User: Which surface of the target, flavin reductase, does this nanobody cover?

Target: MTTHGPVLPMWSCGGCGGPWPCATRRHELRAEFAGTPVSLALYMGSYLVWAAEDLTWVPAGLLHRRFLGWVR

Starting nanobody: QVQLVESGGGLVQPGGSLRLSCAASGFTSSYYDMGWYRQAPGKQRELVARFFSFGTIIYADSVKGRFTISGDNAKNTVYLQMNSLKPEDTAVYYCNANELIRGSGGGIYHYWGQGTQVTVSS

Backbone model:
């Protein structure tokens, strides 16, 4: 179990306080999905859809970069 | 309390089939994903397949075409049909679920099953 999960509705990281997914969570997820970046992108894209329901004031491009820009 | 109840593991010959089930009880949210990870002795745990409650499905490349995950949202249950099994599929298979609890103080909550042994041996 990770201690770097999001705290809703702001989606801040519960472990480090910054925006989720934080650097630690990104590292954990890269390890979990090692060698399968398309699968990681689908996983994070699903959470982006859910986060967008809370973060309605964040421009879509910024939210996309936050959730998906680090996957590559 | 959320609990994951796994079933369906066992011993099978190469080329055989098994069907795993994982039922979640205690979810309070319709925002979840469930799936299967596996861990062979001396190896790190790896993703096998995931099912998101709104219909998205993910497979590891090593199982595509042989394994099929499906979900029954009414029962909060996922199934993994494993066909054309190989010795390299031998592992403990763990059900995993992520539940998104919305609202103030909400988050993603992680749950794991106890694991079920799948052994593919001639």
């Amino acid at each position: 179990m990770t201690t770097h999960g999001p705290v809703l509705p702001m989606w801040s990281c519960g472990g480090c306080g910054g925006p989720w997914p934080c650097a630690t969570r990104r590292h954990e997820l890269r390890a979990e999905f090692a060698g399968t970046p398309v699968s990681l992108a689908l996983y994070m894209g699903s959470y982006l859809v859910w986060a967008a329901e809370d973060l309605t004031w964040v421009p879509a491009g910024l939210l996309h970069r936050r959730f998906l820009g680090w996957v590559r | 309390q959320v609990q994951l109840v796994e079933s369906g593991g066992g011993l099978v010959q190469p080329g055989g089939s098994l069907r795993l089930s994982c039922a979640a009880s205690g979810f309070t949210s319709s925002y979840y994903d469930m799936g299967w990870y596996r861990q062979a002795p001396g190896k790190q745990r790896e993703l096998v397949a995931r099912f998101f409650s709104f219909g998205t499905i993910i497979y590891a490349d090593s199982v595509k075409g042989r394994f099929t995950i499906s979900g029954d949202n009414a029962k909060n249950t996922v199934y993994l049909q494993m066909n054309s099994l190989k010795p390299e599929d031998t592992a403990v298979y763990y059900c995993n679920a992520n539940e998104l609890i919305r609202g103030s103080g909400g988050g993603i909550y992680h749950y794991w099953g106890q694991g079920t042994q799948v052994t593919v041996s001639s």

Model: It covers a helical face rich in aromatics, including the target's Tyr43, Tyr47 and Trp50, plus the N-terminal stretch around Leu8. All structures and binding effects here are computed predictions, not measurements. Numbering is sequential along each chain, rather than by an antibody scheme.

User: Does F52M in CDR2 reduce the binder's affinity?

Model: No, it raises predicted affinity greatly. Phe52 lies against the target's Tyr43, Ser46, Tyr47 and Trp50. Methionine gives up Trp50, but the binder's Ser53, Phe54 and Thr56 gain contact with Trp50, Val49 and Leu42, respectively. A flexible side chain may let the loop settle closer. This mutant becomes the best design so far and the base for further changes.

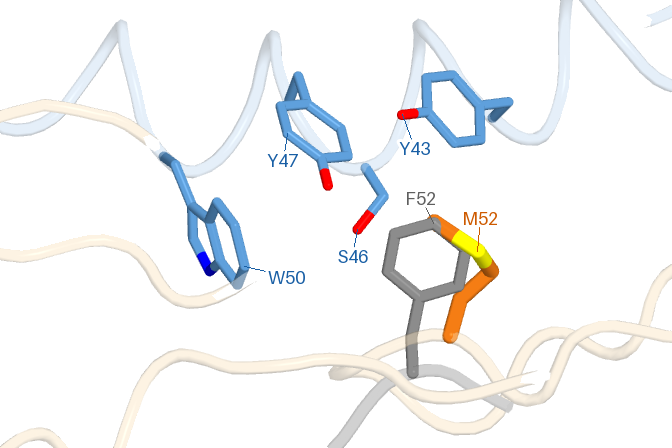
F52M beside the target's Tyr43, Ser46, Tyr47 and Trp50, with the old side chain gray, the new orange and target residues blue. Dashes in these pictures mark polar contacts in a single prediction; the text counts only contacts that most of the models share.

User: Which way does Y32W in CDR1 shift affinity?

Model: Downward; predicted affinity drops. Either ring only grazes the target's Trp50, but other contacts go, including the hydrogen bond from the binder's Asn98 to the target's Tyr47. The larger ring may disturb neighboring loops.

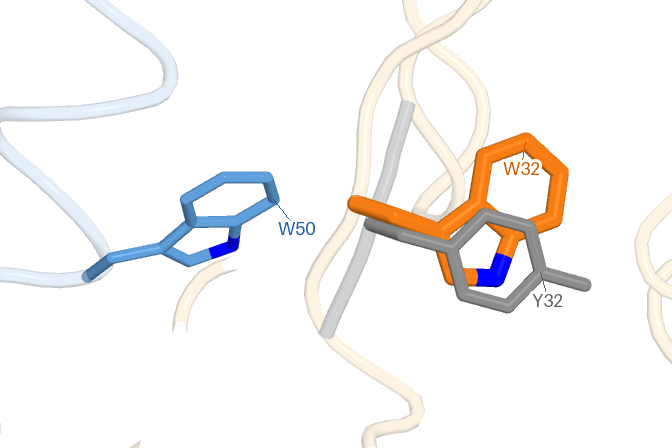
Y32W near the target's Trp50.

User: How does I57P in CDR2 compare with the best design so far?

Model: It is predicted to do far worse. Neither residue holds a lasting target contact, yet the binder's Tyr31 and Asp33 lose their hydrogen bonds to the target's Glu53 and Tyr47. Proline may distort the backbone that positions the contacting residues.

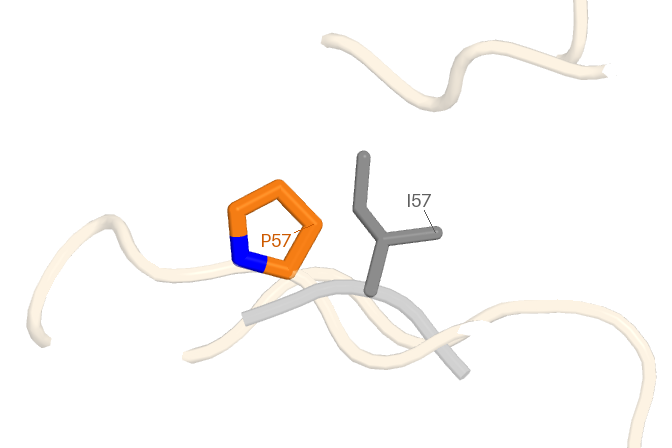
I57P, with no target residue close enough to draw.

User: Give me a call on T56S in CDR2: keep, cut or indifferent?

Model: Cut; predicted binding worsens. Both residues touch the target's Leu42, so the contacts offer no clear explanation. Threonine's extra methyl may suit that nonpolar neighbor.

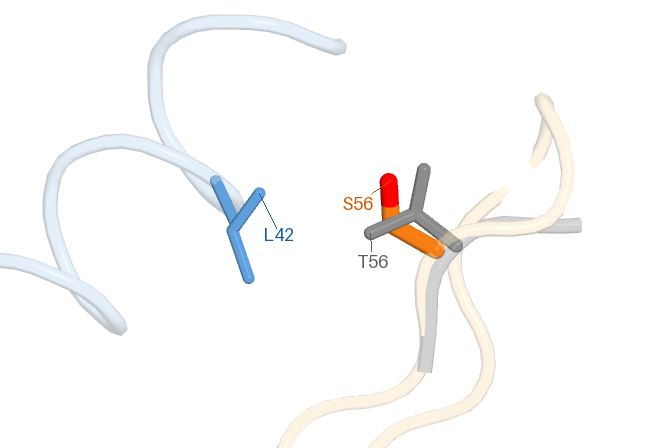
T56S beside the target's Leu42.

User: Does N98Q in CDR3 make the binder bind better?

Model: No, it is expected to bind far worse. Glutamine retains asparagine's hydrogen bonds to the target's Tyr43 and Tyr47 and also leans on Tyr47. However, the binder's Tyr31 and Asp33 lose their hydrogen bonds, suggesting that the longer amide displaces CDR1.

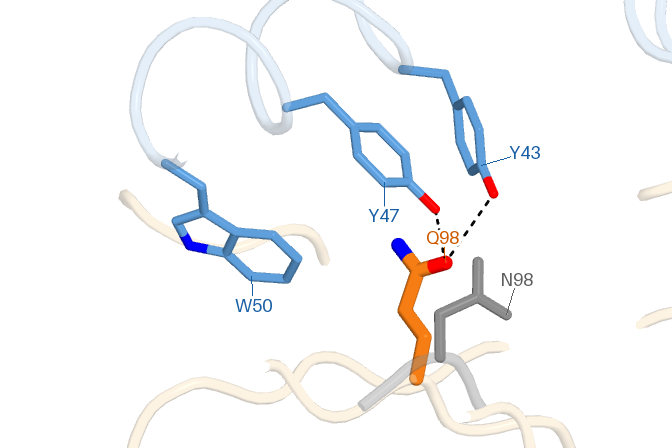
N98Q with the target's Tyr43, Tyr47 and Trp50.

User: Does R50I in CDR2 reduce affinity?

Model: Yes, predicted affinity falls sharply. Isoleucine still meets the target's Tyr43, as arginine does, but the binder's Asp33 loses its bond to Tyr47, and Asn98 its bond to Tyr43. Arginine may organize this polar cluster in a way a hydrocarbon cannot.

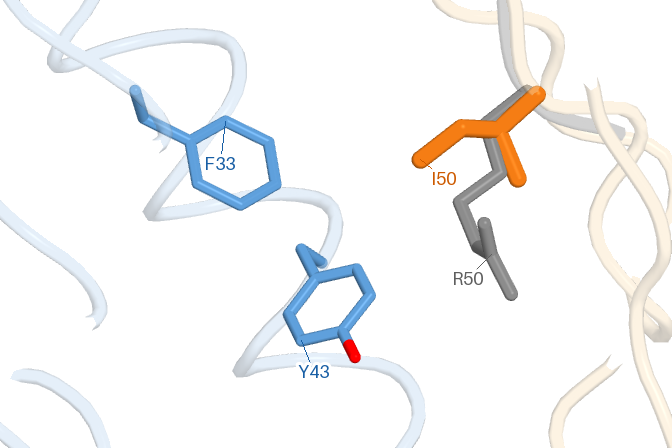
R50I with the target's Phe33 and Tyr43.

User: Predict how Y31N in CDR1 shifts affinity.

Model: Downward; affinity likely drops. Tyrosine rests on the target's Trp50 and hydrogen-bonds to Glu53. Asparagine keeps Trp50 but loses the bond, probably for lack of reach. A new contact between the binder's Trp112 and the target's Met1 does not compensate.

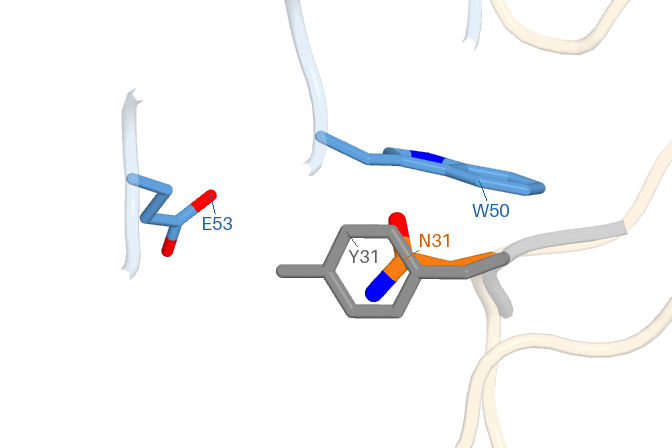
Y31N with the target's Trp50 and Glu53.

User: Evaluate I101S in CDR3 against the best design so far.

Model: It probably underperforms. Isoleucine and serine both merely brush the target's Leu8, and the contacts leave the decline unexplained.

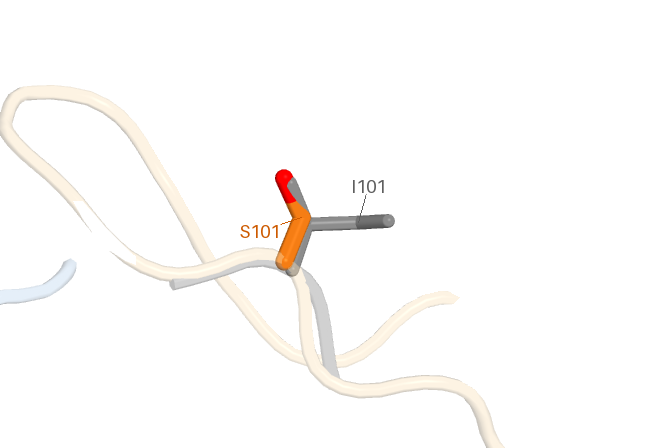
I101S, with no target residue close enough to draw.

User: Keep, cut or indifferent on D33I in CDR1?

Model: Cut; predicted binding is far weaker. Aspartate accepts a hydrogen bond from the target's Tyr47, which isoleucine's side chain cannot do. The mutant has no reliably modelled binding position.

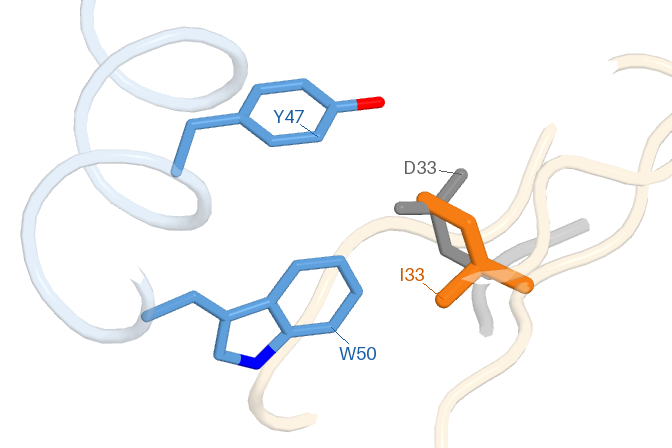
D33I with the target's Tyr47 and Trp50.

User: Does G105L in CDR3 improve binding?

Model: No, computed binding is much worse. The backbone hydrogen bond to the target's Leu8 survives, but the binder's Tyr31 loses its bond to Glu53. The loop may need glycine's flexibility to pair with Leu8 without shifting the rest of the binder.

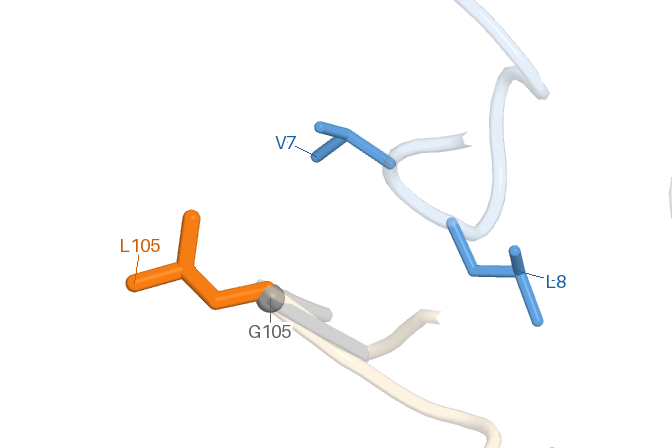
G105L beside the target's Val7 and Leu8.

User: Does Y31W in CDR1 lower affinity?

Model: Yes, by a large predicted margin. Where tyrosine bridges the target's Trp50 and Glu53, tryptophan leaves the placement of the whole binder uncertain. Taken with Y31N, this suggests that tyrosine's length and hydroxyl both matter.

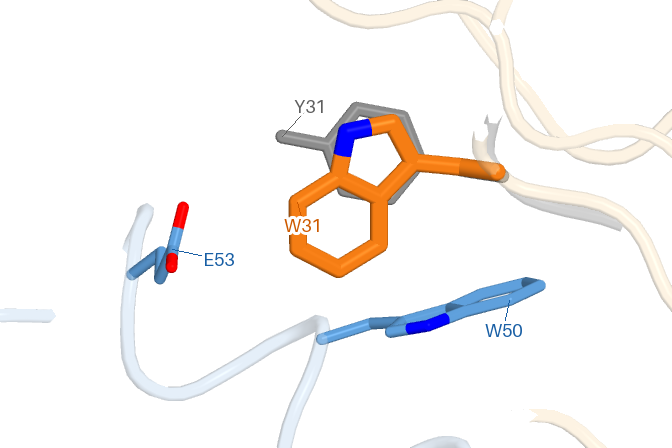
Y31W with the target's Trp50 and Glu53.

User: In which direction does I108S in CDR3 move affinity?

Model: Steeply downward, in the prediction. Isoleucine nestles among the target's Pro6, Trp11 and Tyr47, while serine reaches only Pro6. Hydrogen bonds from the binder's Asp33, Asn98 and Gly105 also go. Serine is probably too small and polar to anchor the loop here.

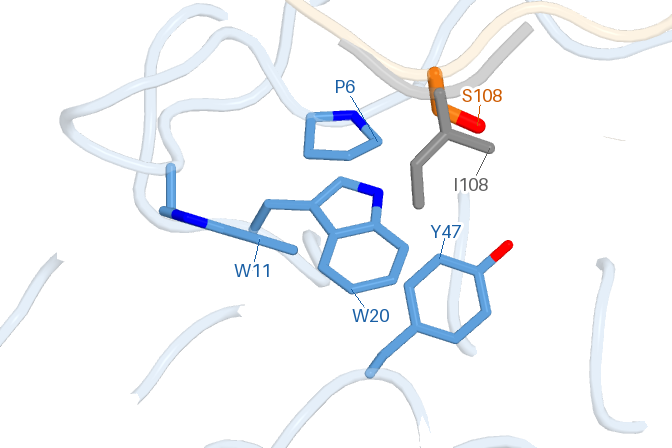
I108S among the target's Pro6, Trp11, Trp20 and Tyr47.

User: How does I58Y in CDR2 measure up to the best design so far?

Model: It probably falls far short. Isoleucine fits against the target's Ser39, Leu42 and Tyr43, whereas tyrosine yields no trustworthy model of the complex. The ring may be too bulky for this spot.

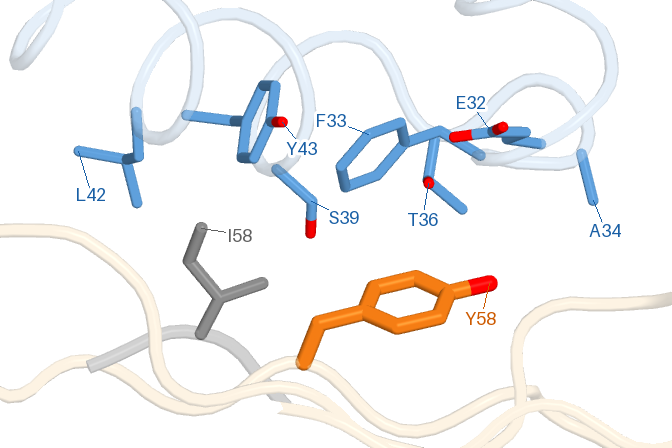
I58Y with nearby target residues, including Ser39, Leu42 and Tyr43.

User: What is the call on D33S in CDR1?

Model: Cut; expected binding worsens greatly. Aspartate bonds to the target's Tyr47, but with serine, as with isoleucine, the binder cannot be placed reliably. Polarity alone seems insufficient, so the carboxylate's charge or reach probably matters.

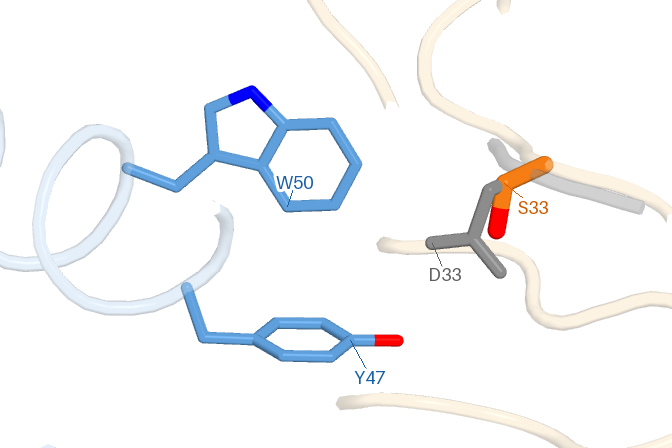
D33S with the target's Tyr47 and Trp50.

User: Does S53P in CDR2 strengthen binding?

Model: No, it is predicted to bind worse. Proline keeps serine's contact with the target's Trp50 and adds Ser46. However, the binder's Met52 loses Ser46, Tyr31 its bond to Glu53, and Ile108 its contact with Trp11. The rigid ring may reshape the loop.

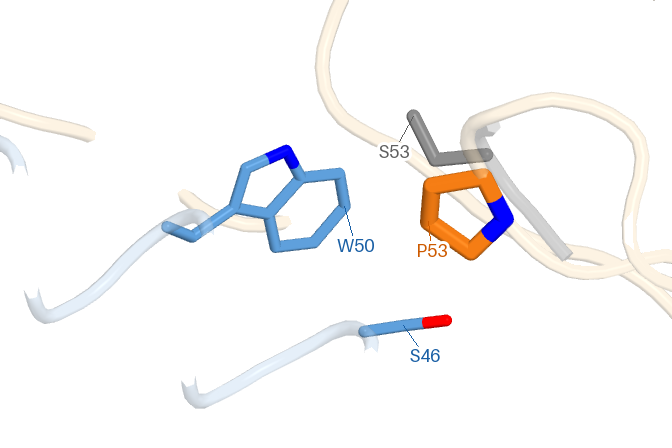
S53P beside the target's Ser46 and Trp50.

User: Does I108K in CDR3 reduce affinity?

Model: Yes, modelled affinity drops greatly. Lysine abandons the target's Pro6, Trp11 and Tyr47 and only skims Thr3. The binder's Gly105 and Gly106 lose their backbone bonds to Leu8. Burying a charge in this nonpolar patch is probably too costly.

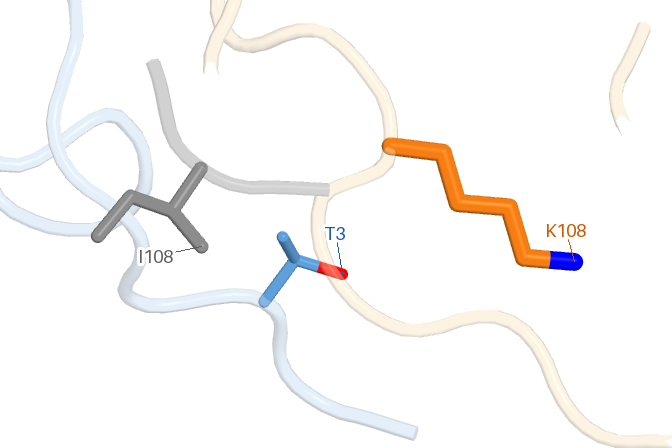
I108K near the target's Thr3, with the old binder laid onto the new pose.

User: Which way does I108L in CDR3 shift affinity?

Model: Upward; predicted affinity rises. Leucine keeps the target's Pro6 and Tyr47 but loses Trp11, so the contacts alone do not explain the gain. Unlike serine and lysine it preserves the nonpolar character, and its branching may fit better. This change is kept.

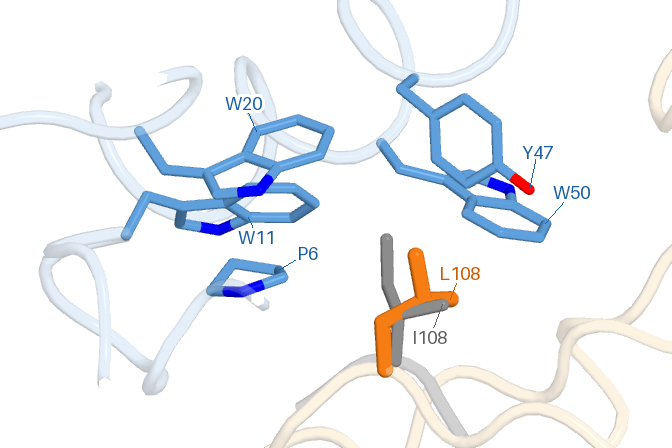
I108L among the target's Pro6, Trp11, Trp20, Tyr47 and Trp50.

User: Which design is best overall?

Model: The one combining F52M and I108L. It has a confidently modelled interface and is predicted to bind far better than the starting nanobody.

Final sequence: QVQLVESGGGLVQPGGSLRLSCAASGFTSSYYDMGWYRQAPGKQRELVARFMSFGTIIYADSVKGRFTISGDNAKNTVYLQMNSLKPEDTAVYYCNANELIRGSGGGLYHYWGQGTQVTVSS

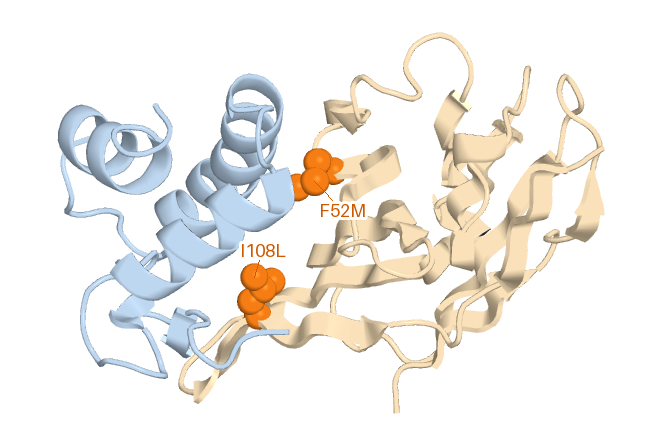
The final complex, target pale blue and binder pale orange, with the side chains at positions 52 and 108 as orange spheres.

User: What does this target want from a binder?

Model: The predictions favor precisely sized polar groups facing the target's helix: the binder's Asp33 for Tyr47, Asn98 for Tyr43 and Tyr47, and Tyr31 for Trp50 and Glu53, with Arg50 lying against Tyr43. Around them, they favor nonpolar side chains of moderate size: flexible methionine at 52, isoleucine at 58 and leucine at 108. Thr56 suits the target's Leu42, and glycine at 105 suits backbone pairing with Leu8.

The binder's Tyr37, Leu47, Phe54, Leu100 and Gly106 also carry the modelled interface, as does Arg102 with its salt bridges to the target's Glu53 and Asp54, but no mutant tests them.

The predictions argue against larger side chains at binder positions 31, 32, 58, 98 and 105, proline at 53 or 57, replacing Asp33 or Arg50, and small polar or charged residues at 108. Even residues with little or no target contact, such as the binder's Ile57 and Ile101, are not safe to swap freely.